The target is an LXG domain-containing protein from Bacillales, and the sequence used here may represent just one domain of it. Its binding site is mostly helical, with nonpolar patches set among charged and polar side chains.

Target sequence: MTLTEKQYLFMKDYSDLLYTIDEAFDYIVKSFSDFSKTEGDRLLSDVFQAFPQVASAHEQLSHLVQGNHTMLKAIADISAVADQAELLIQNFDDLPVRQEIISKKRYPAFAEWHKNIQQELNPYIQS

The binder is a 65-residue minibinder with three helices.

Starting sequence: MAGLSEREARRVLRRASRRFRRAVERLNAFLPPEVDEASRAGRGSRFSSDAHLGQRLERRARRSA

The predicted pose of the binder on its target:
């Protein structure tokens, strides 16, 4: 496969953002027990606002990996991460329920998707 | 590991937030400006509800400060 330097850097920055989201989820879930909700909610806000950007990047990413059907399927499978958003909206003001949805549904769904997408990215971004 | 003071935990979370925003900025530099604006609003995305949730949390955090 032949990527331009710009395309390679795009894919590396995409991969890096996903690792950063994973790390952020870990901090957020740990913050539910003892931490200031302001800082945890701020990071959670950043995470929620990043997912539309990830989805937007998928337009360009899908073009770059045209013909790689397993990668295209992995990209599309991000919809499983989106599935909990309505439940989060319905329970936004119920903090214990919101926290449980994030720790038991949202983060596990993201983590599973994240593992699969990074396996597909590996041939493109490892030298 | 889980023995961090409240002050230390806040510092860790603020550092994570800064690193996070920088990662988002790097990725966004590859997107056309009009796509970037629509993406932040969540328009045409499966994550429009996430954009809403994030903005709602942001407004709530500002009121708490």
């Amino acid at each position: 496969m032949t990527l331009t330097e710009k395309q390679y850097l795009f894919m590396k920055d995409y991969s890096d953002l996903l690792y950063t989201i994973d790390e952020a989820f870990d901090y957020i879930v740990k913050s539910f027990s003892d931490f200031s909700k302001t800082e945890g909610d701020r990071l959670l806000s950043d995470v929620f606002q990043a997912f539309p950007q990830v989805a937007s990047a998928h337009e360009q990413l899908s073009h770059l990996v045209q013909g790689n059907h397993t990668m295209l399927k992995a990209i599309a499978d991000i919809s499983a991460v989106a599935d909990q958003a309505e439940l989060l909206i319905q329970n936004f003001d119920d903090l214990p329920v919101r926290q449980e949805i994030i720790s038991k549904k949202r983060y596990p769904a993201f983590a599973e998707w994240h593992k699969n997408i990074q396996q597909e990215l590996n041939p493109y971004i490892q030298s | 590991m889980a023995g961090l003071s409240e002050r230390e935990a806040r510092r860790v979370l603020r550092r994570a937030s800064r690193r996070f925003r920088r990662a988002v900025e790097r990725l966004n530099a590859f997107l056309p400006p009009e796509v970037d604006e629509a993406s932040r609003a969540g328009r045409g995305s499966r994550f429009s509800s996430d954009a809403h949730l994030g903005q709602r949390l942001e407004r709530r955090a500002r009121r708490s400060a």

All structures and binding outcomes here are computed predictions, not measurements. Each variant is made from, and compared with, the working design, meaning the best sequence so far.

Is binding to the target diminished in the R19Y variant?

Result: No, predicted binding is undiminished, staying about level. In binder helix 1, Arg19 forms a salt bridge with target Glu23, whereas tyrosine rests against target Thr20. The trade appears even, and the mutation is not kept.

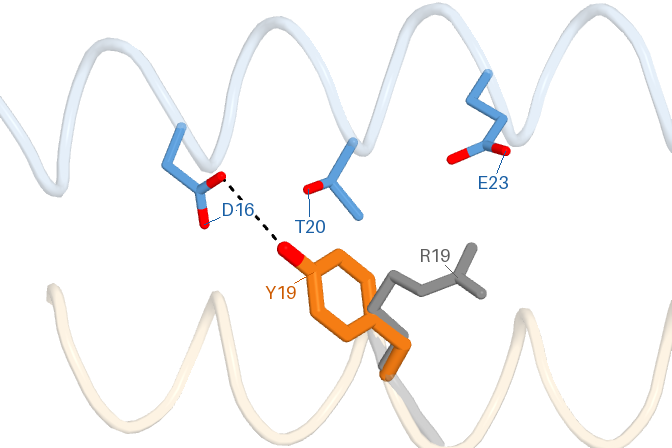
R19Y near target Asp16, Thr20 and Glu23, with the old side chain gray, the new one orange and target residues blue. Only one of the repeated predictions is pictured each time, with dashes for its possible hydrogen bonds; some don't hold up in repeat predictions, and the text doesn't count them.

After S39M, does the binder attach to the target better than before?

Result: No, it is predicted to attach about as before. Ser39 in binder helix 2 hydrogen-bonds to target Ser56. Methionine exchanges that bond for contact with target Pro52 and Gln53, which may compensate. The working design is unchanged.

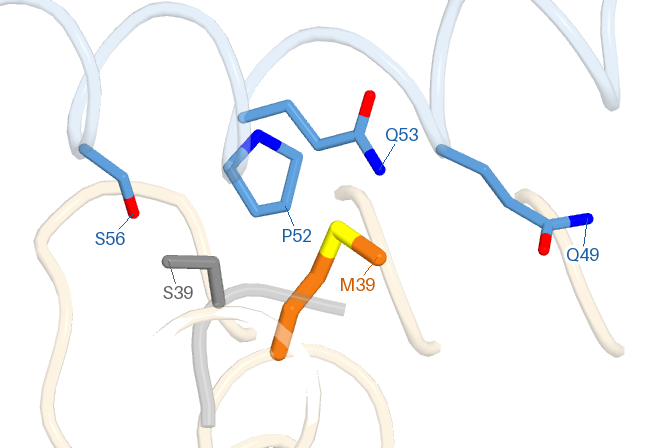
S39M beside target Pro52, Gln53 and Ser56.

Is F20V a neutral change as far as binding goes?

Result: No, it is predicted to be beneficial. Phe20 in binder helix 1 spreads across target Thr20, Ile21, Ala24, Asp46, Val47 and Ala50. Valine reaches only Thr20 and Asp46 of these, but binder Val24 now meets target Leu17, Ala50 and Gln53. Removing the bulky ring may let the next helical turn settle against the target. F20V is carried forward.

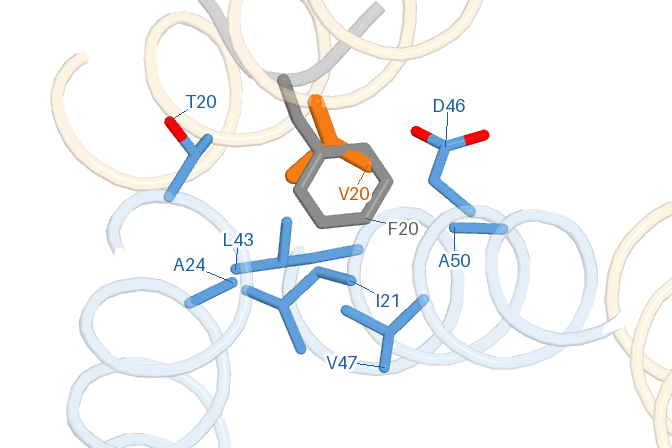
F20V among target Thr20, Ile21, Ala24, Asp46, Val47 and Ala50.

Is binding diminished in the variant combining R26K, F47V and D50E?

Result: Yes, predicted binding is diminished. Binder Lys26 in helix 1 and Glu50 in helix 3 preserve the salt bridges to target Asp13 and Arg106, respectively. In the binder loop, Phe47 lies against target Phe51, Pro52, Ala55, Ile78, Val81 and Ala82, of which valine retains only Pro52. Uncovering this nonpolar patch is a plausible cost, though no mutation is tested alone. None is kept.

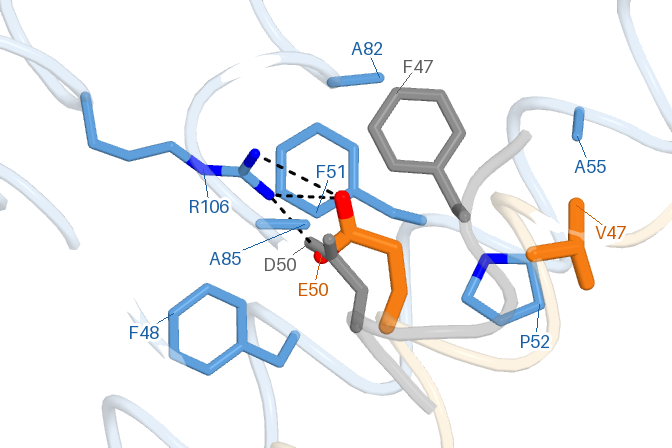
D50E and F47V with target Phe48, Phe51, Pro52, Ala82 and Arg106.

Would you say the binder attaches better after D36V?

Result: Yes, it attaches better in the prediction. Asp36 in binder helix 2 hydrogen-bonds to target Gln53, which valine only grazes. Elsewhere, binder Leu31 gains contact with target Ala57, while binder Ser39 and His52 lose contacts. These shifts do not clearly explain the gain. D36V joins the working design.

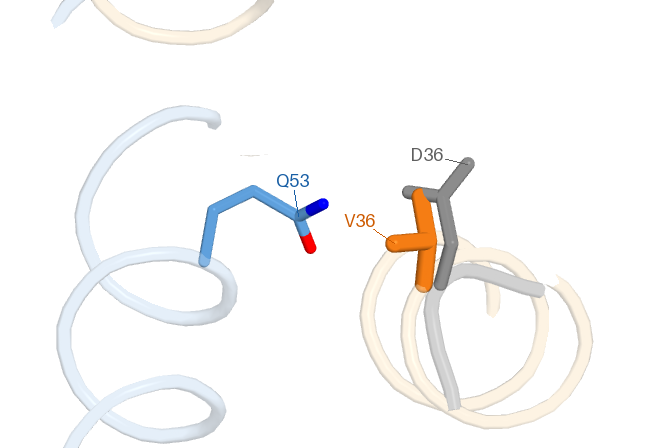
D36V next to target Gln53.

Are R11A, V24I and F47Y together neutral for binding?

Result: No, they are predicted to be detrimental. In binder helix 1, position 11 has no lasting target contact either way, and Ile24 touches the same residues as valine. Binder Tyr47 adds a hydrogen bond to the backbone of target Ile78 but loses target Val81. A hydroxyl may suit this nonpolar patch poorly, although the other mutations could also be responsible. All three are dropped.

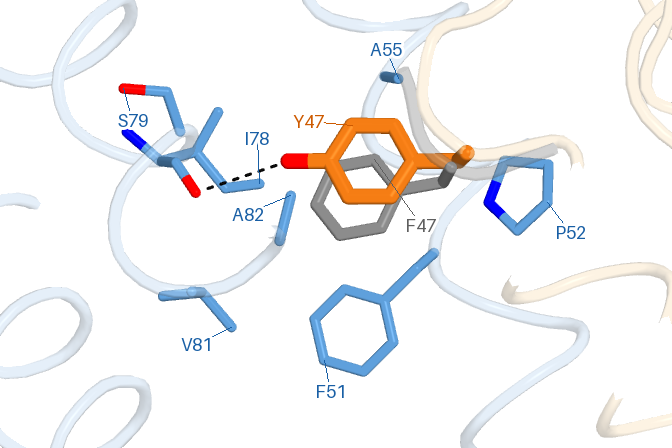
F47Y among target Phe51, Pro52, Ile78, Val81 and Ala82.

Does A51M diminish binding to the target?

Result: No, computed binding is about the same. Ala51 in binder helix 3 hardly reaches the target, while the longer methionine lies against target Gln49 and Pro52. The added contact brings no clear advantage, so alanine stays.

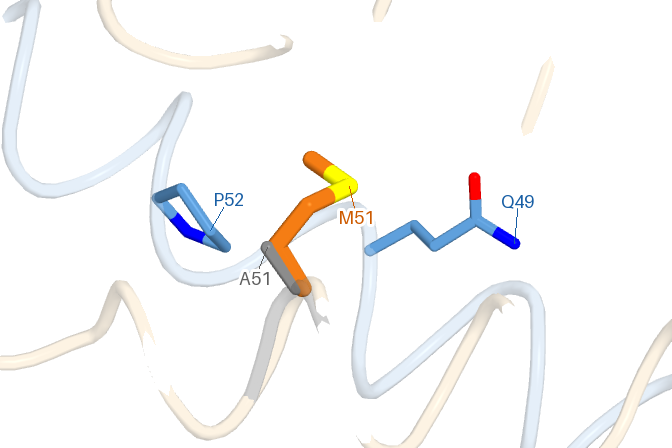
A51M beside target Gln49 and Pro52.

Does the binder attach better once it carries L31P?

Result: No, it is expected to attach less well. Leu31, in a binder loop, nestles against target Ser56 and Ala57. Proline gives up both and makes a backbone hydrogen bond to target Gln60. The lost packing, or proline's constraint on the loop, may outweigh that bond. Leucine is retained.

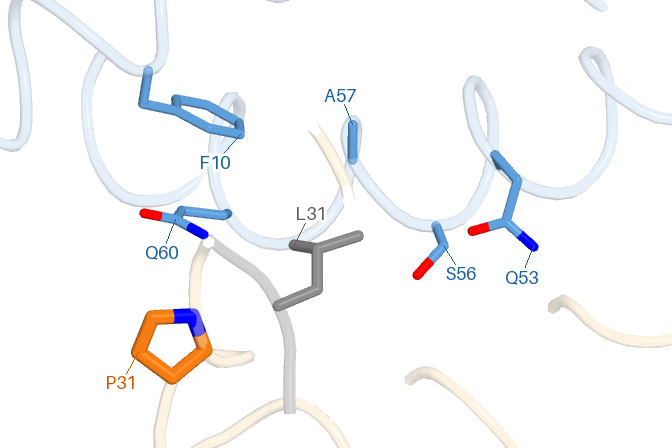
L31P near target Ser56, Ala57 and Gln60.

As far as binding goes, is R60Y neutral?

Result: Yes, it is modelled as neutral. Arg60 in binder helix 3 touches target Phe92 and pairs with target Asp93, but also sits near the positive target Arg98. Tyrosine only skims this surface, so losing an attraction and a repulsion together may balance out. The mutation is not adopted.

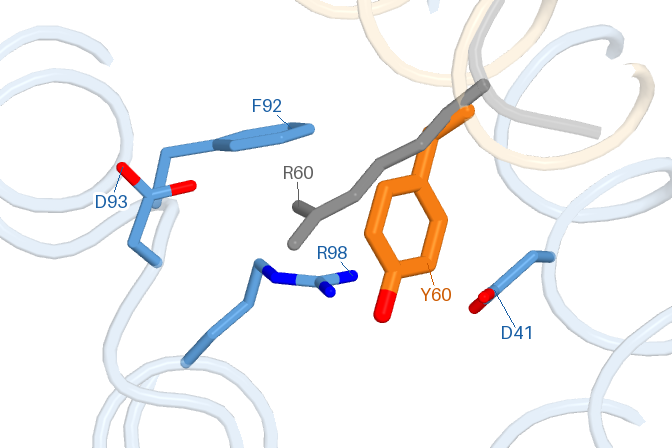
R60Y with target Asp41, Phe92, Asp93 and Arg98.

Is binding diminished in the variant carrying E6R, F30L and S39A?

Result: No, predicted binding holds about steady. Position 6 in binder helix 1 touches target Phe35 with either charge. Further along that helix, Leu30 keeps the phenylalanine's contacts with target Leu9, Phe10 and Asp13 but misses Lys6. Binder Ala39 settles against target Pro52 and Gln53, which serine only brushes in the working design. Gains and losses may cancel, and the set is not kept.

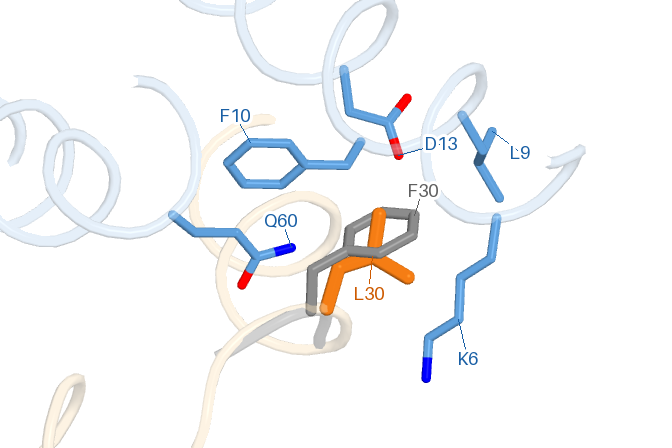
F30L beside target Lys6, Leu9, Phe10 and Asp13.

After E6R, S39A and R56E, does the binder attach better than before?

Result: Yes, it is predicted to attach better. Binder Arg6 again touches target Phe35, and binder Ala39 meets target Pro52 and Gln53. In binder helix 3, Glu56 still leans on target Phe92 but loses arginine's salt bridge to target Asp93. Binder Val35 gains contact with target Ser56, and binder Val36 a backbone hydrogen bond to target Gln53.

Closer seating of helix 2 may help. However, this variant differs from the previous one at both positions 30 and 56, so R56E alone cannot be credited. All three mutations are carried forward.

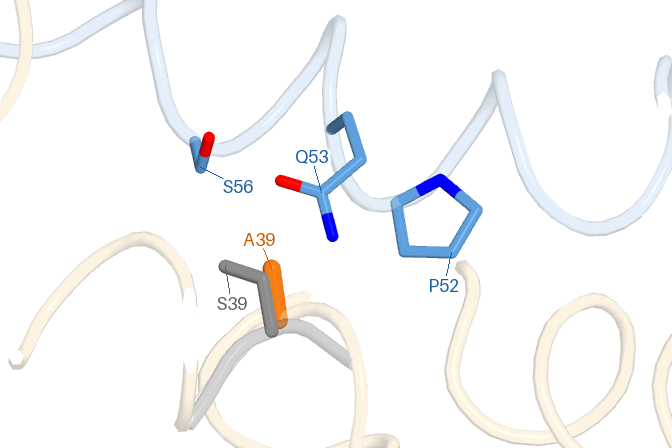
S39A near target Pro52, Gln53 and Ser56.

Is Q55R a neutral change for binding?

Result: Yes, neutral in the prediction. Glutamine and arginine at this position in binder helix 3 both make only glancing contact with target Gln49, which probably leaves the added charge little to do. Glutamine stays.

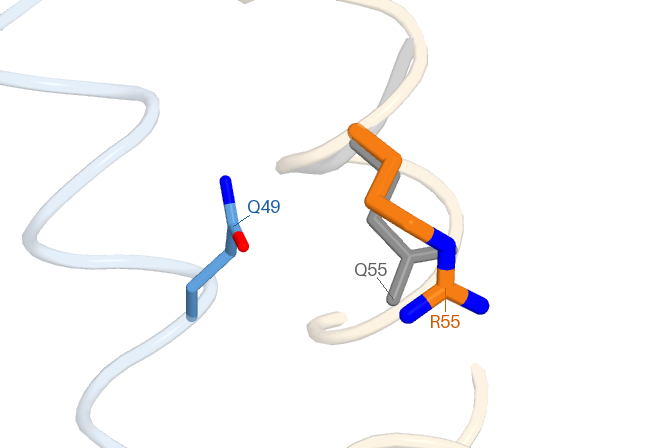
Q55R next to target Gln49.

Is binding to the target diminished by A39N?

Result: Yes, modelled binding is diminished. Binder Asn39 keeps alanine's contacts with target Pro52 and Gln53 and adds a hydrogen bond to target Ser56. Yet binder Leu27, Leu31 and Val35 lose contact with target Leu17, Ala57 and Ser56, respectively. Since the larger methionine is tolerated in an earlier variant, accommodating the polar amide seems a likelier cause than size alone. Alanine remains.

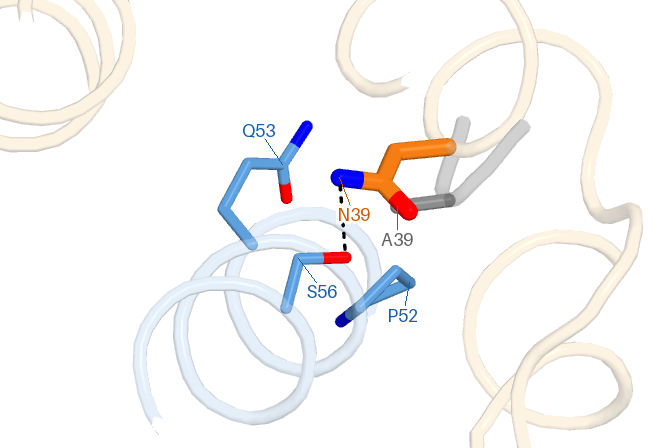
A39N with target Pro52, Gln53 and Ser56.

Would you expect the binder to attach better after D50L?

Result: No, it is computed to attach less well. Asp50 in binder helix 3 touches target Phe48 and forms a salt bridge with target Arg106. Leucine contacts target Phe48 and Phe51, but the extra nonpolar contact apparently cannot replace the charge pair. The mutation is dropped.

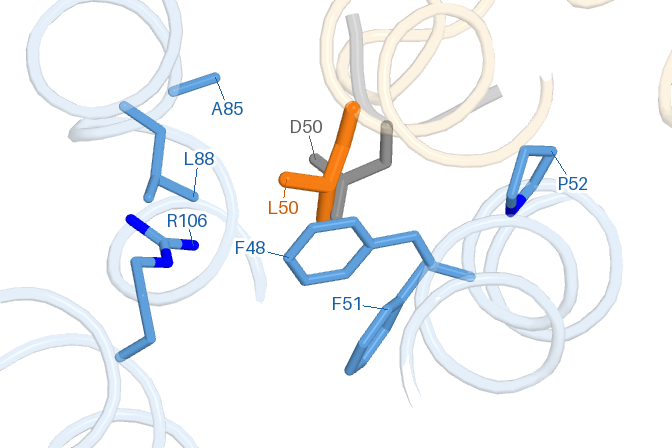
D50L among target Phe48, Phe51 and Arg106.

Is R26E neutral where binding is concerned?

Result: Yes, it is predicted to be neutral. In the working design, Arg26 of binder helix 1 only brushes target Asp13 and Asp16, so there may be little to lose. Glutamate places a like charge near target Asp13 without an evident penalty. Arginine stays.

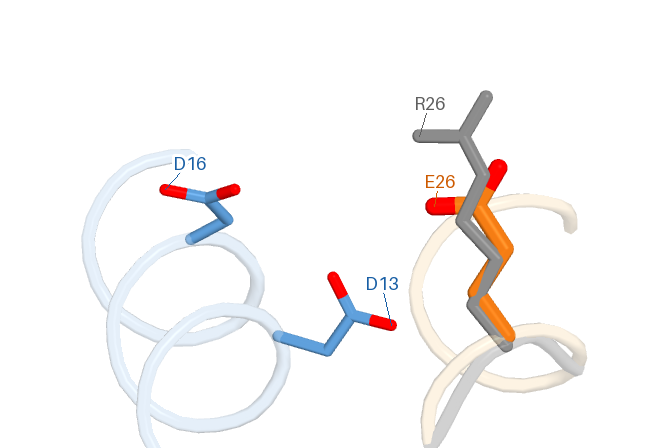
R26E near target Asp13 and Asp16.

Is binding diminished when L13S, F47S and L53W come together?

Result: Yes, predicted binding is greatly diminished. Leu13 in binder helix 1 covers target Tyr27, Ser31, Ser36, Glu39 and Gly40, whereas serine touches target Thr38 and hydrogen-bonds to its backbone. Binder Ser47 retains only target Pro52 from the nonpolar patch. In binder helix 3, Trp53 keeps leucine's contacts with target Phe48, Leu88, Ile89 and Phe92, adding Leu44, Arg98 and a hydrogen bond to the Leu88 backbone.

Replacing two nonpolar side chains with small polar ones probably costs much, though the individual effects cannot be separated. None of the mutations is kept.

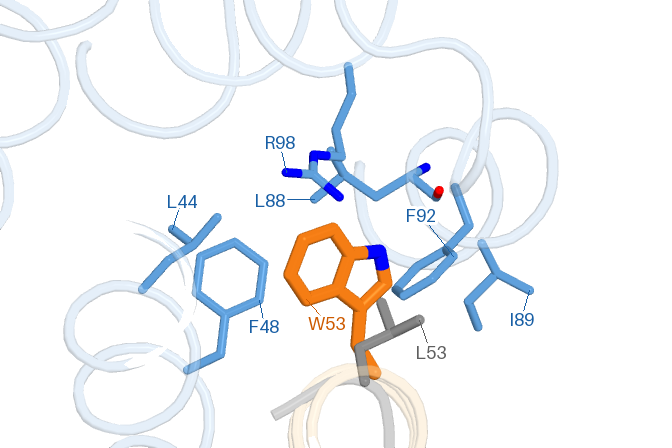
L53W among target Leu44, Phe48, Leu88, Ile89, Phe92 and Arg98.

With D50Q, does the binder attach better than before?

Result: No, it is predicted to attach far less well. Binder Gln50 touches and hydrogen-bonds to target Arg106, but lacks aspartate's salt bridge and its contact with target Phe48. Together with D50L, this suggests that negative charge matters here and that a neutral hydrogen bond is a poor substitute. Aspartate is retained.

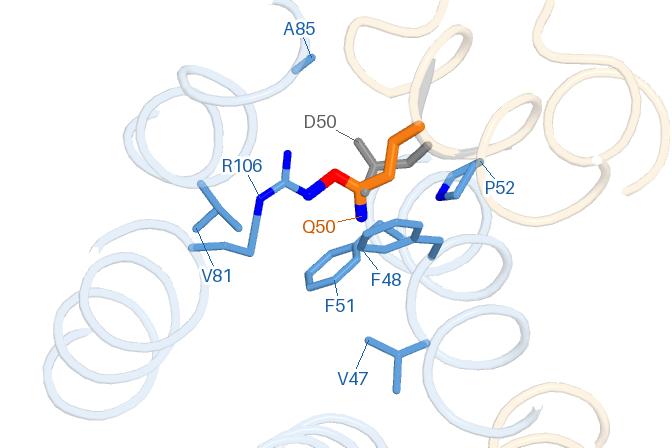
D50Q beside target Phe48, Phe51 and Arg106.

The best design overall carries E6R, F20V, D36V, S39A and R56E. Its interface is confidently modelled, and its predicted binding ranks far above that of the start.

Final sequence: MAGLSRREARRVLRRASRRVRRAVERLNAFLPPEVVEAARAGRGSRFSSDAHLGQELERRARRSA

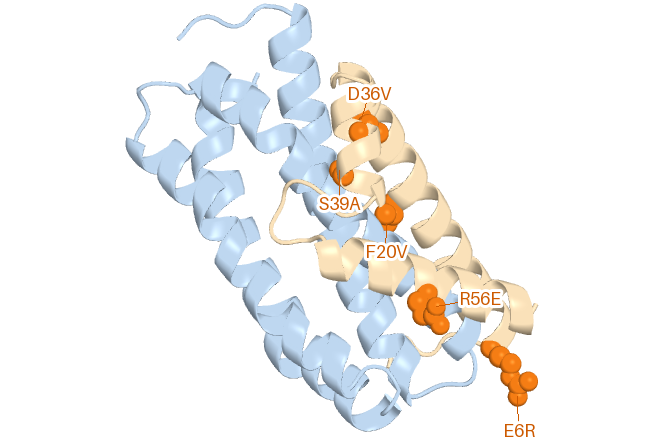
The final complex, with the target pale blue, the binder pale orange and side chains that differ from the start as orange spheres.

Against this target, the predictions favor nonpolar contact along binder helices 1 and 3, through Leu13, Val24, Leu27, Phe30, Leu53 and Leu57, supported by salt bridges from binder Arg14 and Arg21 to target Glu39 and Asp46. That picture rests mainly on modelled contacts. Single mutations give firmer support for aspartate at binder position 50, facing target Arg106, for leucine over proline at 31, and for valine over phenylalanine at 20 and over aspartate at 36. Combined mutations suggest phenylalanine at 47, along with the set of Arg6, Ala39 and Glu56.

In the binder, the predictions argue against removing the charge at 50, placing proline at 31 or asparagine at 39 and, less certainly, making 13 or 47 smaller or more polar. Binder positions 19, 26, 51, 55 and 60 accept the single mutations tried without benefit. An added hydrogen bond is no assurance of better predicted binding, especially where nonpolar packing or a charge pair is lost in exchange.